# Shaping a nanobody against nucleoid-associated protein KKC06_04310

The target, bacterial nucleoid-associated protein KKC06_04310: MFNKIKQIKDMRNQASQIKQTLAEESVHAESAGGRVNIVMDGNMETLSIEINPELLTSEKKEELENAIKEAVNSAIKKAQRAMAMKIQGMGGLNMPGL

The starting nanobody, numbered sequentially rather than by an antibody scheme: QVQLVESGGGMVQPGGSLRLSCAASGFTFSSSPMSWVRRAPGKGPEWVSTIINIDDSTSYADSVKGRFTISRDNAKNTLYLQMNSLKPEDTALYYCTALASFEDGGETLHLLYWGQGTQVTVSS

Predicted structure:
């Protein structure tokens, strides 16, 4: 006999715990010589984007677009590494014990 | 519904080899970090190895470095652990685990999923 309401509540509690744990991790990526900076957490939520104003001209459009692409991809890789490291610390969470 | 099913465990002599498999379904396999975790009799869980989804980079616990190799086949949705030079200390129940993501109300959430484990016994 399954208690669907309890199962759904338990899944949401676990997801909340994992979200809080991953939010404690922040990663930083930069591009364009430090003129584009992106911070993400372990949930891959973007926390900030900072762009040097010299890149905010029509002449720099392509440079800025490439820099953002580079910084975002780098931040995603770093966030996934941070997530993988946190799996190590979550080794007992809902592990089959019975 | 996520499923992780381990296989390939068994009894082996010290120095022997085993290859564990973990068949996965119900989530985007290639987008999830995956790990092997083991639990020896009377001990808590011990992380063994992790493979990262984005570039397949790998990491290992010091106790297994050079002897174990984690890998995956995205076409088959299968995670592997090649275990060589096995020692009695490697005796444990081996679990595969995945950190899968899903959307709830515009928010990305993660759940840690476990298989049921496969027993590895190394005895002299």

All structures and outcomes here are computed predictions, not measurements, and real binding may differ.

## CDR3 and the target's hydrophobic patch

True or false: changing the binder's leucine 99 to phenylalanine, in CDR3, weakens binding?

Result: False; predicted binding strengthens. Leu99 lies against target Ile18, Met83 and Ile87. Phe99 keeps the latter two and trades Ile18 for Met90, while binder Thr97 also reaches target Ile87. The larger ring plausibly fills this greasy patch better. This variant becomes the parent sequence, on which the next substitutions are made and judged.

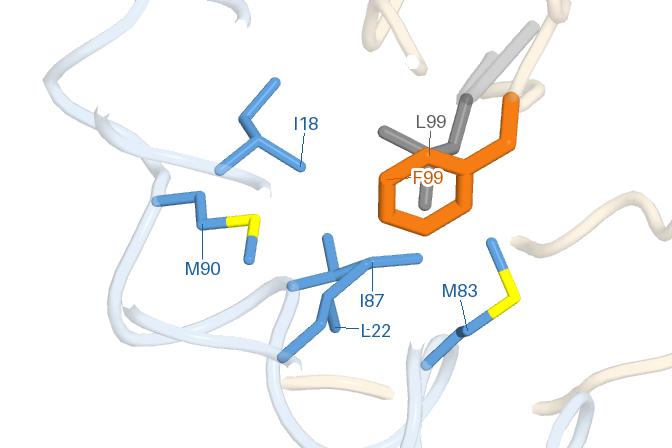
Leucine 99 to phenylalanine, with the old side chain gray, the new one orange, and target Ile18, Leu22, Met83, Ile87 and Met90 blue. In every panel, a dashed line is a polar contact in that particular model; the text follows the consensus of the predictions, so the two can differ.

Is histidine 110 to phenylalanine, also in CDR3, worth making?

Result: Not for binding; little change is expected. His110 touches target Asn43 and Met83, and Phe110 adds Met44 to these without evident benefit. The parent sequence stays.

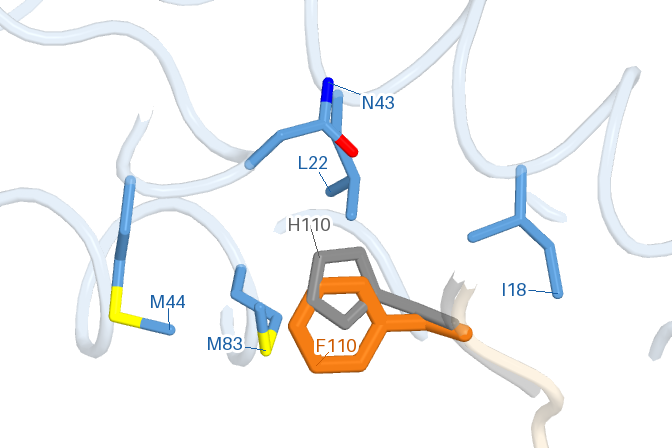
Histidine 110 to phenylalanine, with target Asn43, Met44 and Met83.

## CDR1, CDR2 and the helix around target Gln80

Is isoleucine 52 to aspartate with threonine 58 to tryptophan, both in CDR2, a gain or a loss?

Result: A predicted loss. Ile52 rests on target Lys77, Gln80 and Arg81, whereas Asp52 makes only a salt bridge to Arg81. Binder Asn53 loses its hydrogen bond to target Gln80, and position 58 has no lasting contact before or after. Neither substitution is kept.

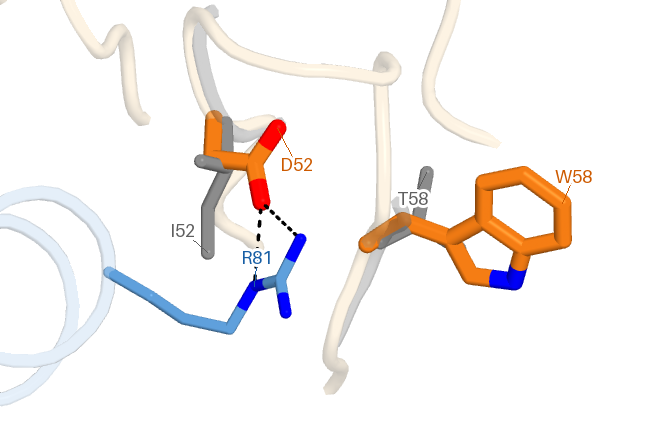
Isoleucine 52 to aspartate and threonine 58 to tryptophan, with target Arg81 and the old binder laid onto the new pose.

Should we worry that isoleucine 52 to aspartate with phenylalanine 99 to valine might harm binding?

Result: Yes, binding is predicted to worsen. Asp52 again pairs with target Arg81, while the smaller Val99 keeps target Met83 and Ile87 but lets go of Met90. Both aspartate variants are set aside. The salt bridge may not repay the lost packing, though Asp52 is never tested alone.

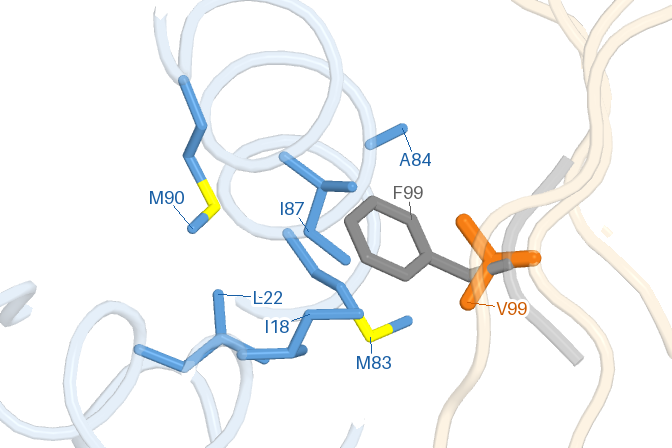
Phenylalanine 99 to valine, with target Met83, Ile87 and Met90.

Are serine 32 to lysine and proline 33 to phenylalanine, in CDR1, likely to make the binder stickier?

Result: Yes, it is predicted to be stickier. Ser32 has no stable contact, but Lys32 lies against target Met83. Pro33 touches target Gln80, whereas Phe33 covers Met83, Ala84 and Ile87. Burying more hydrophobic surface may outweigh the hydrogen bonds lost by binder Trp47 and Asn53. Both substitutions enter the parent sequence and share the credit.

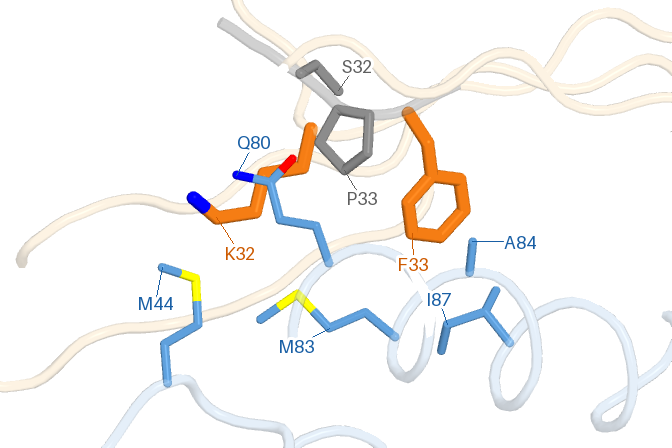
Serine 32 to lysine and proline 33 to phenylalanine, with target Gln80, Met83, Ala84 and Ile87.

Would phenylalanine 33 to threonine with isoleucine 52 to valine help or hurt?

Result: Hurt, by the prediction. Thr33 gives up the ring's hydrophobic contacts for a hydrogen bond to target Gln80. Val52 also meets Gln80, in place of the target Arg81 and Ala84 that Ile52 touches here. Shrinking both side chains probably leaves the helix less well covered, and the pair is dropped.

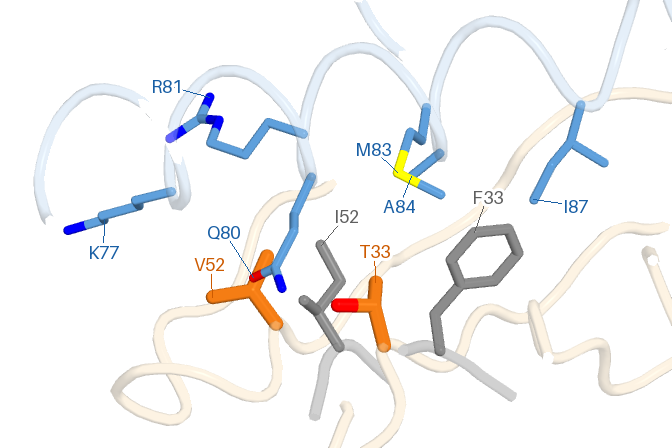
Phenylalanine 33 to threonine and isoleucine 52 to valine, with target Gln80, Arg81, Met83, Ala84 and Ile87.

True or false: phenylalanine 33 to tryptophan, with threonine 50 to glutamine in CDR2, weakens binding?

Result: True, and the predicted loss is large. Trp33 keeps target Met83 and Ala84 but exchanges Ile87 for Gln80. Gln50, like Thr50, only grazes the helix. Farther away, binder Leu112 loses its backbone hydrogen bond to target Gln14, so the added bulk may shift how the binder sits. Neither substitution is kept.

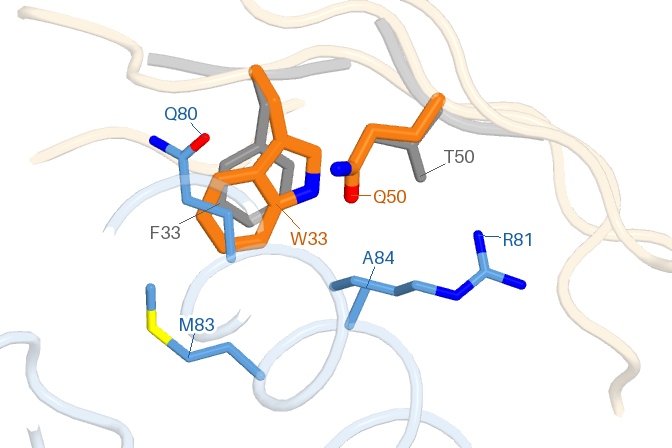
Phenylalanine 33 to tryptophan and threonine 50 to glutamine, with target Gln80, Arg81, Met83 and Ala84 and the old binder laid onto the new pose.

## The edges of CDR3

Is aspartate 104 to glutamate worth making?

Result: Not for binding, which is expected to stay about the same. Neither acidic side chain holds on to the target in this setting, so the extra length seems to offer nothing. The parent sequence keeps Asp104.

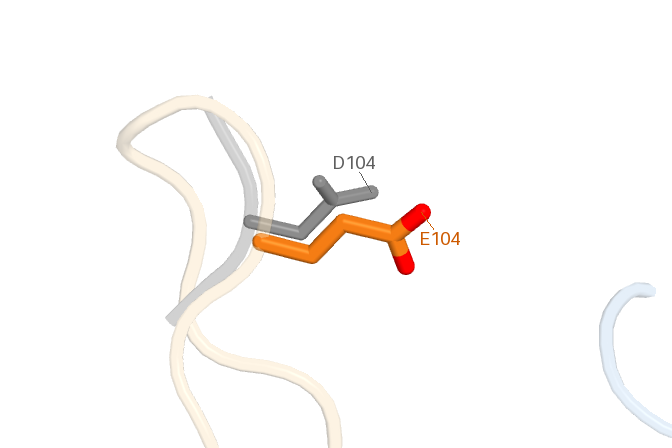
Aspartate 104 to glutamate, with no target residue near enough to draw.

Would you call tyrosine 113 to arginine a gain or a loss?

Result: A loss, as modelled. Tyr113 has no persistent contact, and Arg113 merely brushes target Met11. Binder Glu107 loses its salt bridge to target Lys19, though binder Lys32 and Ser57 gain contacts. The new charge may disturb CDR3, but the contacts leave the cause unsettled. Tyr113 stays.

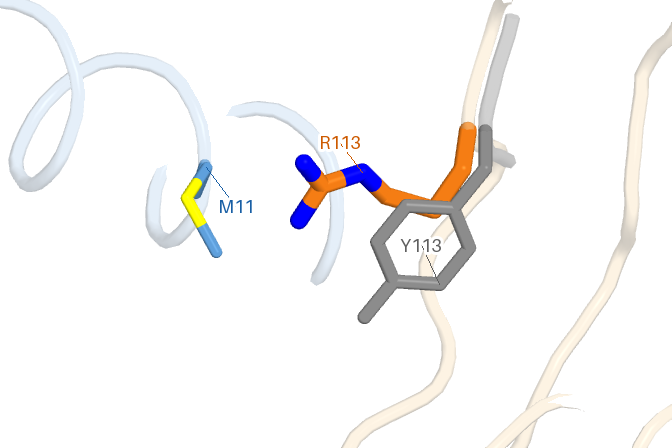
Tyrosine 113 to arginine, with target Met11.

## CDR2 beside target Arg81, and positions in CDR3

Should we fear that isoleucine 52 to tyrosine will wreck binding?

Result: No, it seems to leave predicted binding alone. Tyr52 adds target Gln80 to the Arg81 and Ala84 that Ile52 touches, but binder Phe33 slips from target Ile87 toward Gln80. These changes may cancel, and the parent sequence is unchanged.

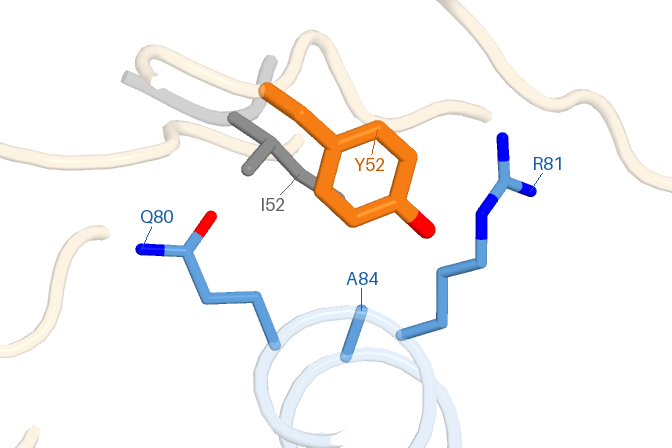
Isoleucine 52 to tyrosine, with target Gln80, Arg81 and Ala84.

Are serine 57 to phenylalanine in CDR2 and histidine 110 to phenylalanine likely to make the binder stickier?

Result: Yes, stronger binding is predicted. Ser57 hardly reaches target Arg81, while Phe57 lies against it, an arrangement that suits an aromatic ring and arginine's flat, charged end. His110 rests on target Ile18 here, and Phe110 only skims Ala15 and Ile18. Binder Trp47 and Thr50 gain hydrogen bonds to target Gln88. The earlier neutral result for Phe110 points toward Phe57, but comes from a different parent sequence. Both are carried forward.

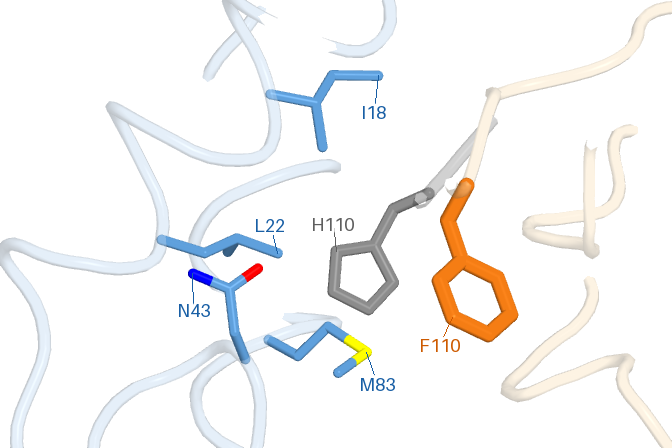
Histidine 110 to phenylalanine, with target Ile18, Leu22, Asn43 and Met83.

Would isoleucine 52 to valine with aspartate 104 to glutamate help or hurt?

Result: Neither, really, in the prediction. Val52 retains target Gln80 but releases Arg81 and Ala84. Asp104 now has a salt bridge to target Arg12, which Glu104 preserves while also touching target Ile8. Binder Glu107 loses its bridge to target Lys19 with no apparent net cost. These conservative substitutions are not adopted here.

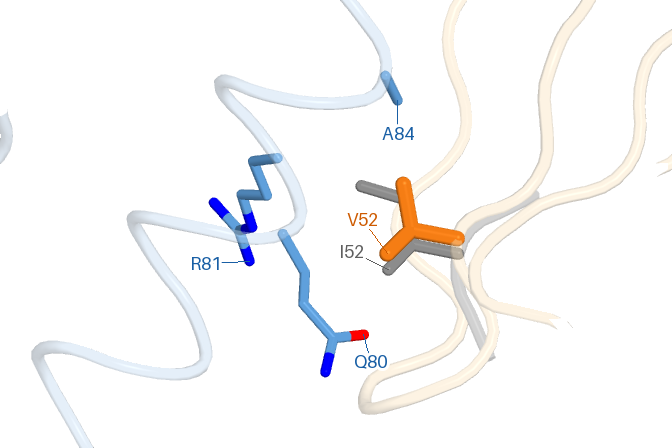
Isoleucine 52 to valine, with target Gln80, Arg81 and Ala84.

## The binding loops across both target helices

True or false: combining phenylalanine 33 to tryptophan, isoleucine 54 to tyrosine, aspartate 55 to glutamine and leucine 111 to phenylalanine weakens binding?

Result: True; predicted binding falls steeply. No reliable complex emerges, so the new contacts are unknown. In the parent sequence, Phe33 covers the hydrophobic patch, Ile54 meets target Lys77 and Gln80, Asp55 pairs with target Arg81, and Leu111 sits on target Met11, Gln14 and Ala15. Enlarging three packed side chains while removing a charge may spoil the fit. The variant is discarded.

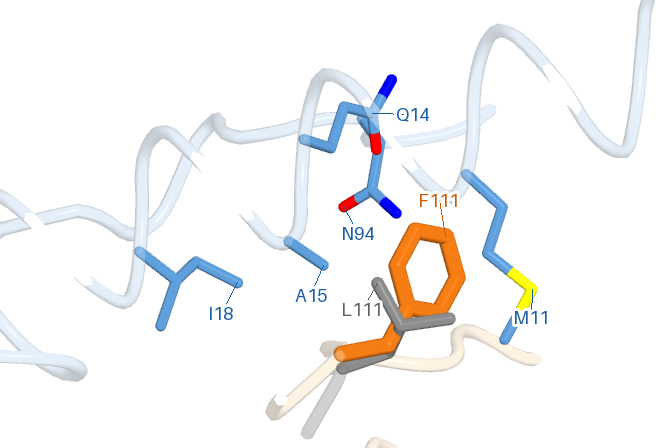
Leucine 111 to phenylalanine, with target Met11, Gln14, Ala15 and Ile18.

Consider aspartate 55 to tyrosine, phenylalanine 99 to tyrosine, phenylalanine 102 to asparagine and leucine 112 to threonine. Worth it?

Result: Probably not; binding is predicted to fall sharply, and the binder cannot be placed with confidence. The variant removes the acid facing target Arg81 and adds polarity at three hydrophobic CDR3 contacts: Phe99 on target Ile18, Leu22, Met83 and Ile87, Phe102 on target Met11, and Leu112 on target Ile87 and Leu93. Burying unpaired polar groups is costly, which may contribute. None is kept.

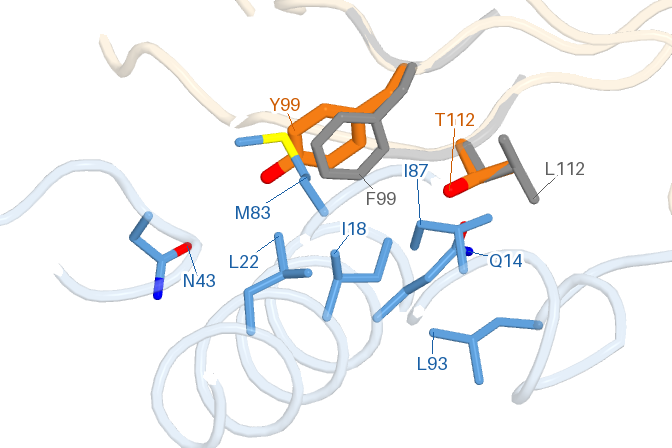
Phenylalanine 99 to tyrosine and leucine 112 to threonine, with target Ile18, Leu22, Met83, Ile87 and Leu93.

Is it a gain or a loss to combine phenylalanine 33 to arginine, threonine 50 to serine, isoleucine 54 to arginine and aspartate 55 to glutamate?

Result: A large predicted loss, with no trustworthy arrangement to inspect. Arg33 puts a charge where a ring covers hydrophobic surface, and Arg54 could be repelled by target Lys77. The other substitutions alter the binder's partners for target Gln88 and Arg81. Blame cannot be divided among them, and the parent sequence stands.

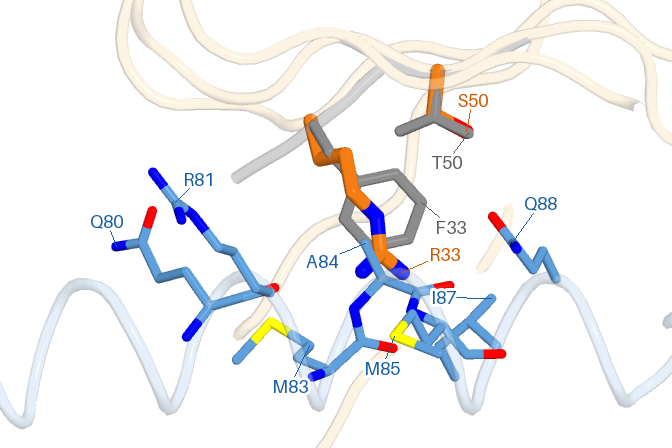
Phenylalanine 33 to arginine and threonine 50 to serine, laid onto the earlier design's pose, with target Met83, Ala84, Ile87 and Gln88.

Should phenylalanine 99 to methionine with phenylalanine 102 to isoleucine worry us?

Result: No, computed binding barely shifts. Met99 holds target Ile18 and Ile87 but not Leu22 or Met83, and Ile102 loses Phe102's contact with target Met11. Binder Phe110 reaches target Met83 and binder Leu112 regains its backbone hydrogen bond to target Gln14, perhaps compensating. The parent sequence keeps both phenylalanines.

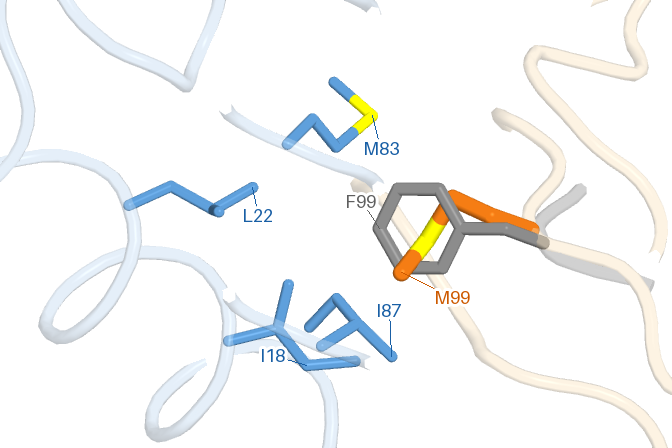
Phenylalanine 99 to methionine, with target Ile18, Leu22, Met83 and Ile87.

Are serine 31 to isoleucine, isoleucine 52 to valine, asparagine 53 to leucine and aspartate 104 to glutamate likely to make the binder stickier?

Result: Yes, it is expected to be stickier, though the contacts do not explain why. Positions 31 in CDR1 and 53 in CDR2 have no lasting contact before or after. Val52 keeps only target Gln80, and Glu104 lacks Asp104's bridge to target Arg12. Binder Phe110 gains target Met83, while the hydrogen bonds to target Gln88 disappear. Since Val52 with Glu104 is neutral in this same parent sequence, Ile31 or Leu53 probably matters, perhaps by shaping the loops. All four are kept.

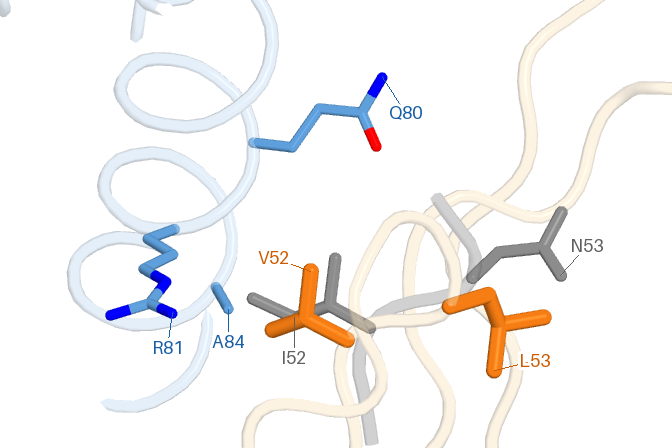
Isoleucine 52 to valine and asparagine 53 to leucine, with target Gln80, Arg81 and Ala84.

## The whole interface

This variant is the best overall, with predicted binding far better than at the start: QVQLVESGGGMVQPGGSLRLSCAASGFTFSIKFMSWVRRAPGKGPEWVSTIVLIDDFTSYADSVKGRFTISRDNAKNTLYLQMNSLKPEDTALYYCTAFASFEEGGETLFLLYWGQGTQVTVSS

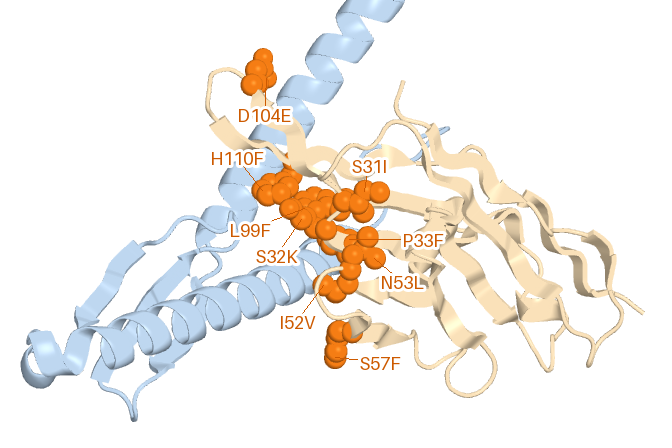
The final complex, with the target pale blue, the binder pale orange and side chains that differ from the start as orange spheres.

What does this target want? The predictions favor hydrophobic cover for target Ile18, Leu22, Met83, Ala84 and Ile87. Binder Phe33 and Phe99 supply it, flanked by Lys32, Phe110 and Leu112. Methionine appears tolerable at 99, whereas every variant replacing Phe33 fares worse, always alongside other substitutions.

Along target Lys77, Gln80 and Arg81, the favored design offers nonpolar side chains at 52 and 54, an acid at 55 and an aromatic ring at 57. On the other helix, binder Leu111 covers target Met11, Gln14 and Ala15, and binder Glu107 pairs with target Lys19. The binder's framework residues Arg39, Pro45, Tyr95 and Trp114, never varied here, hold the target loop around Met95.

The predictions disfavor Arg113 and the combinations that put aspartate at 52, tryptophan at 33, or polar and charged groups in place of the central rings. A new salt bridge or hydrogen bond is no assurance of a predicted gain when it comes at the price of hydrophobic packing.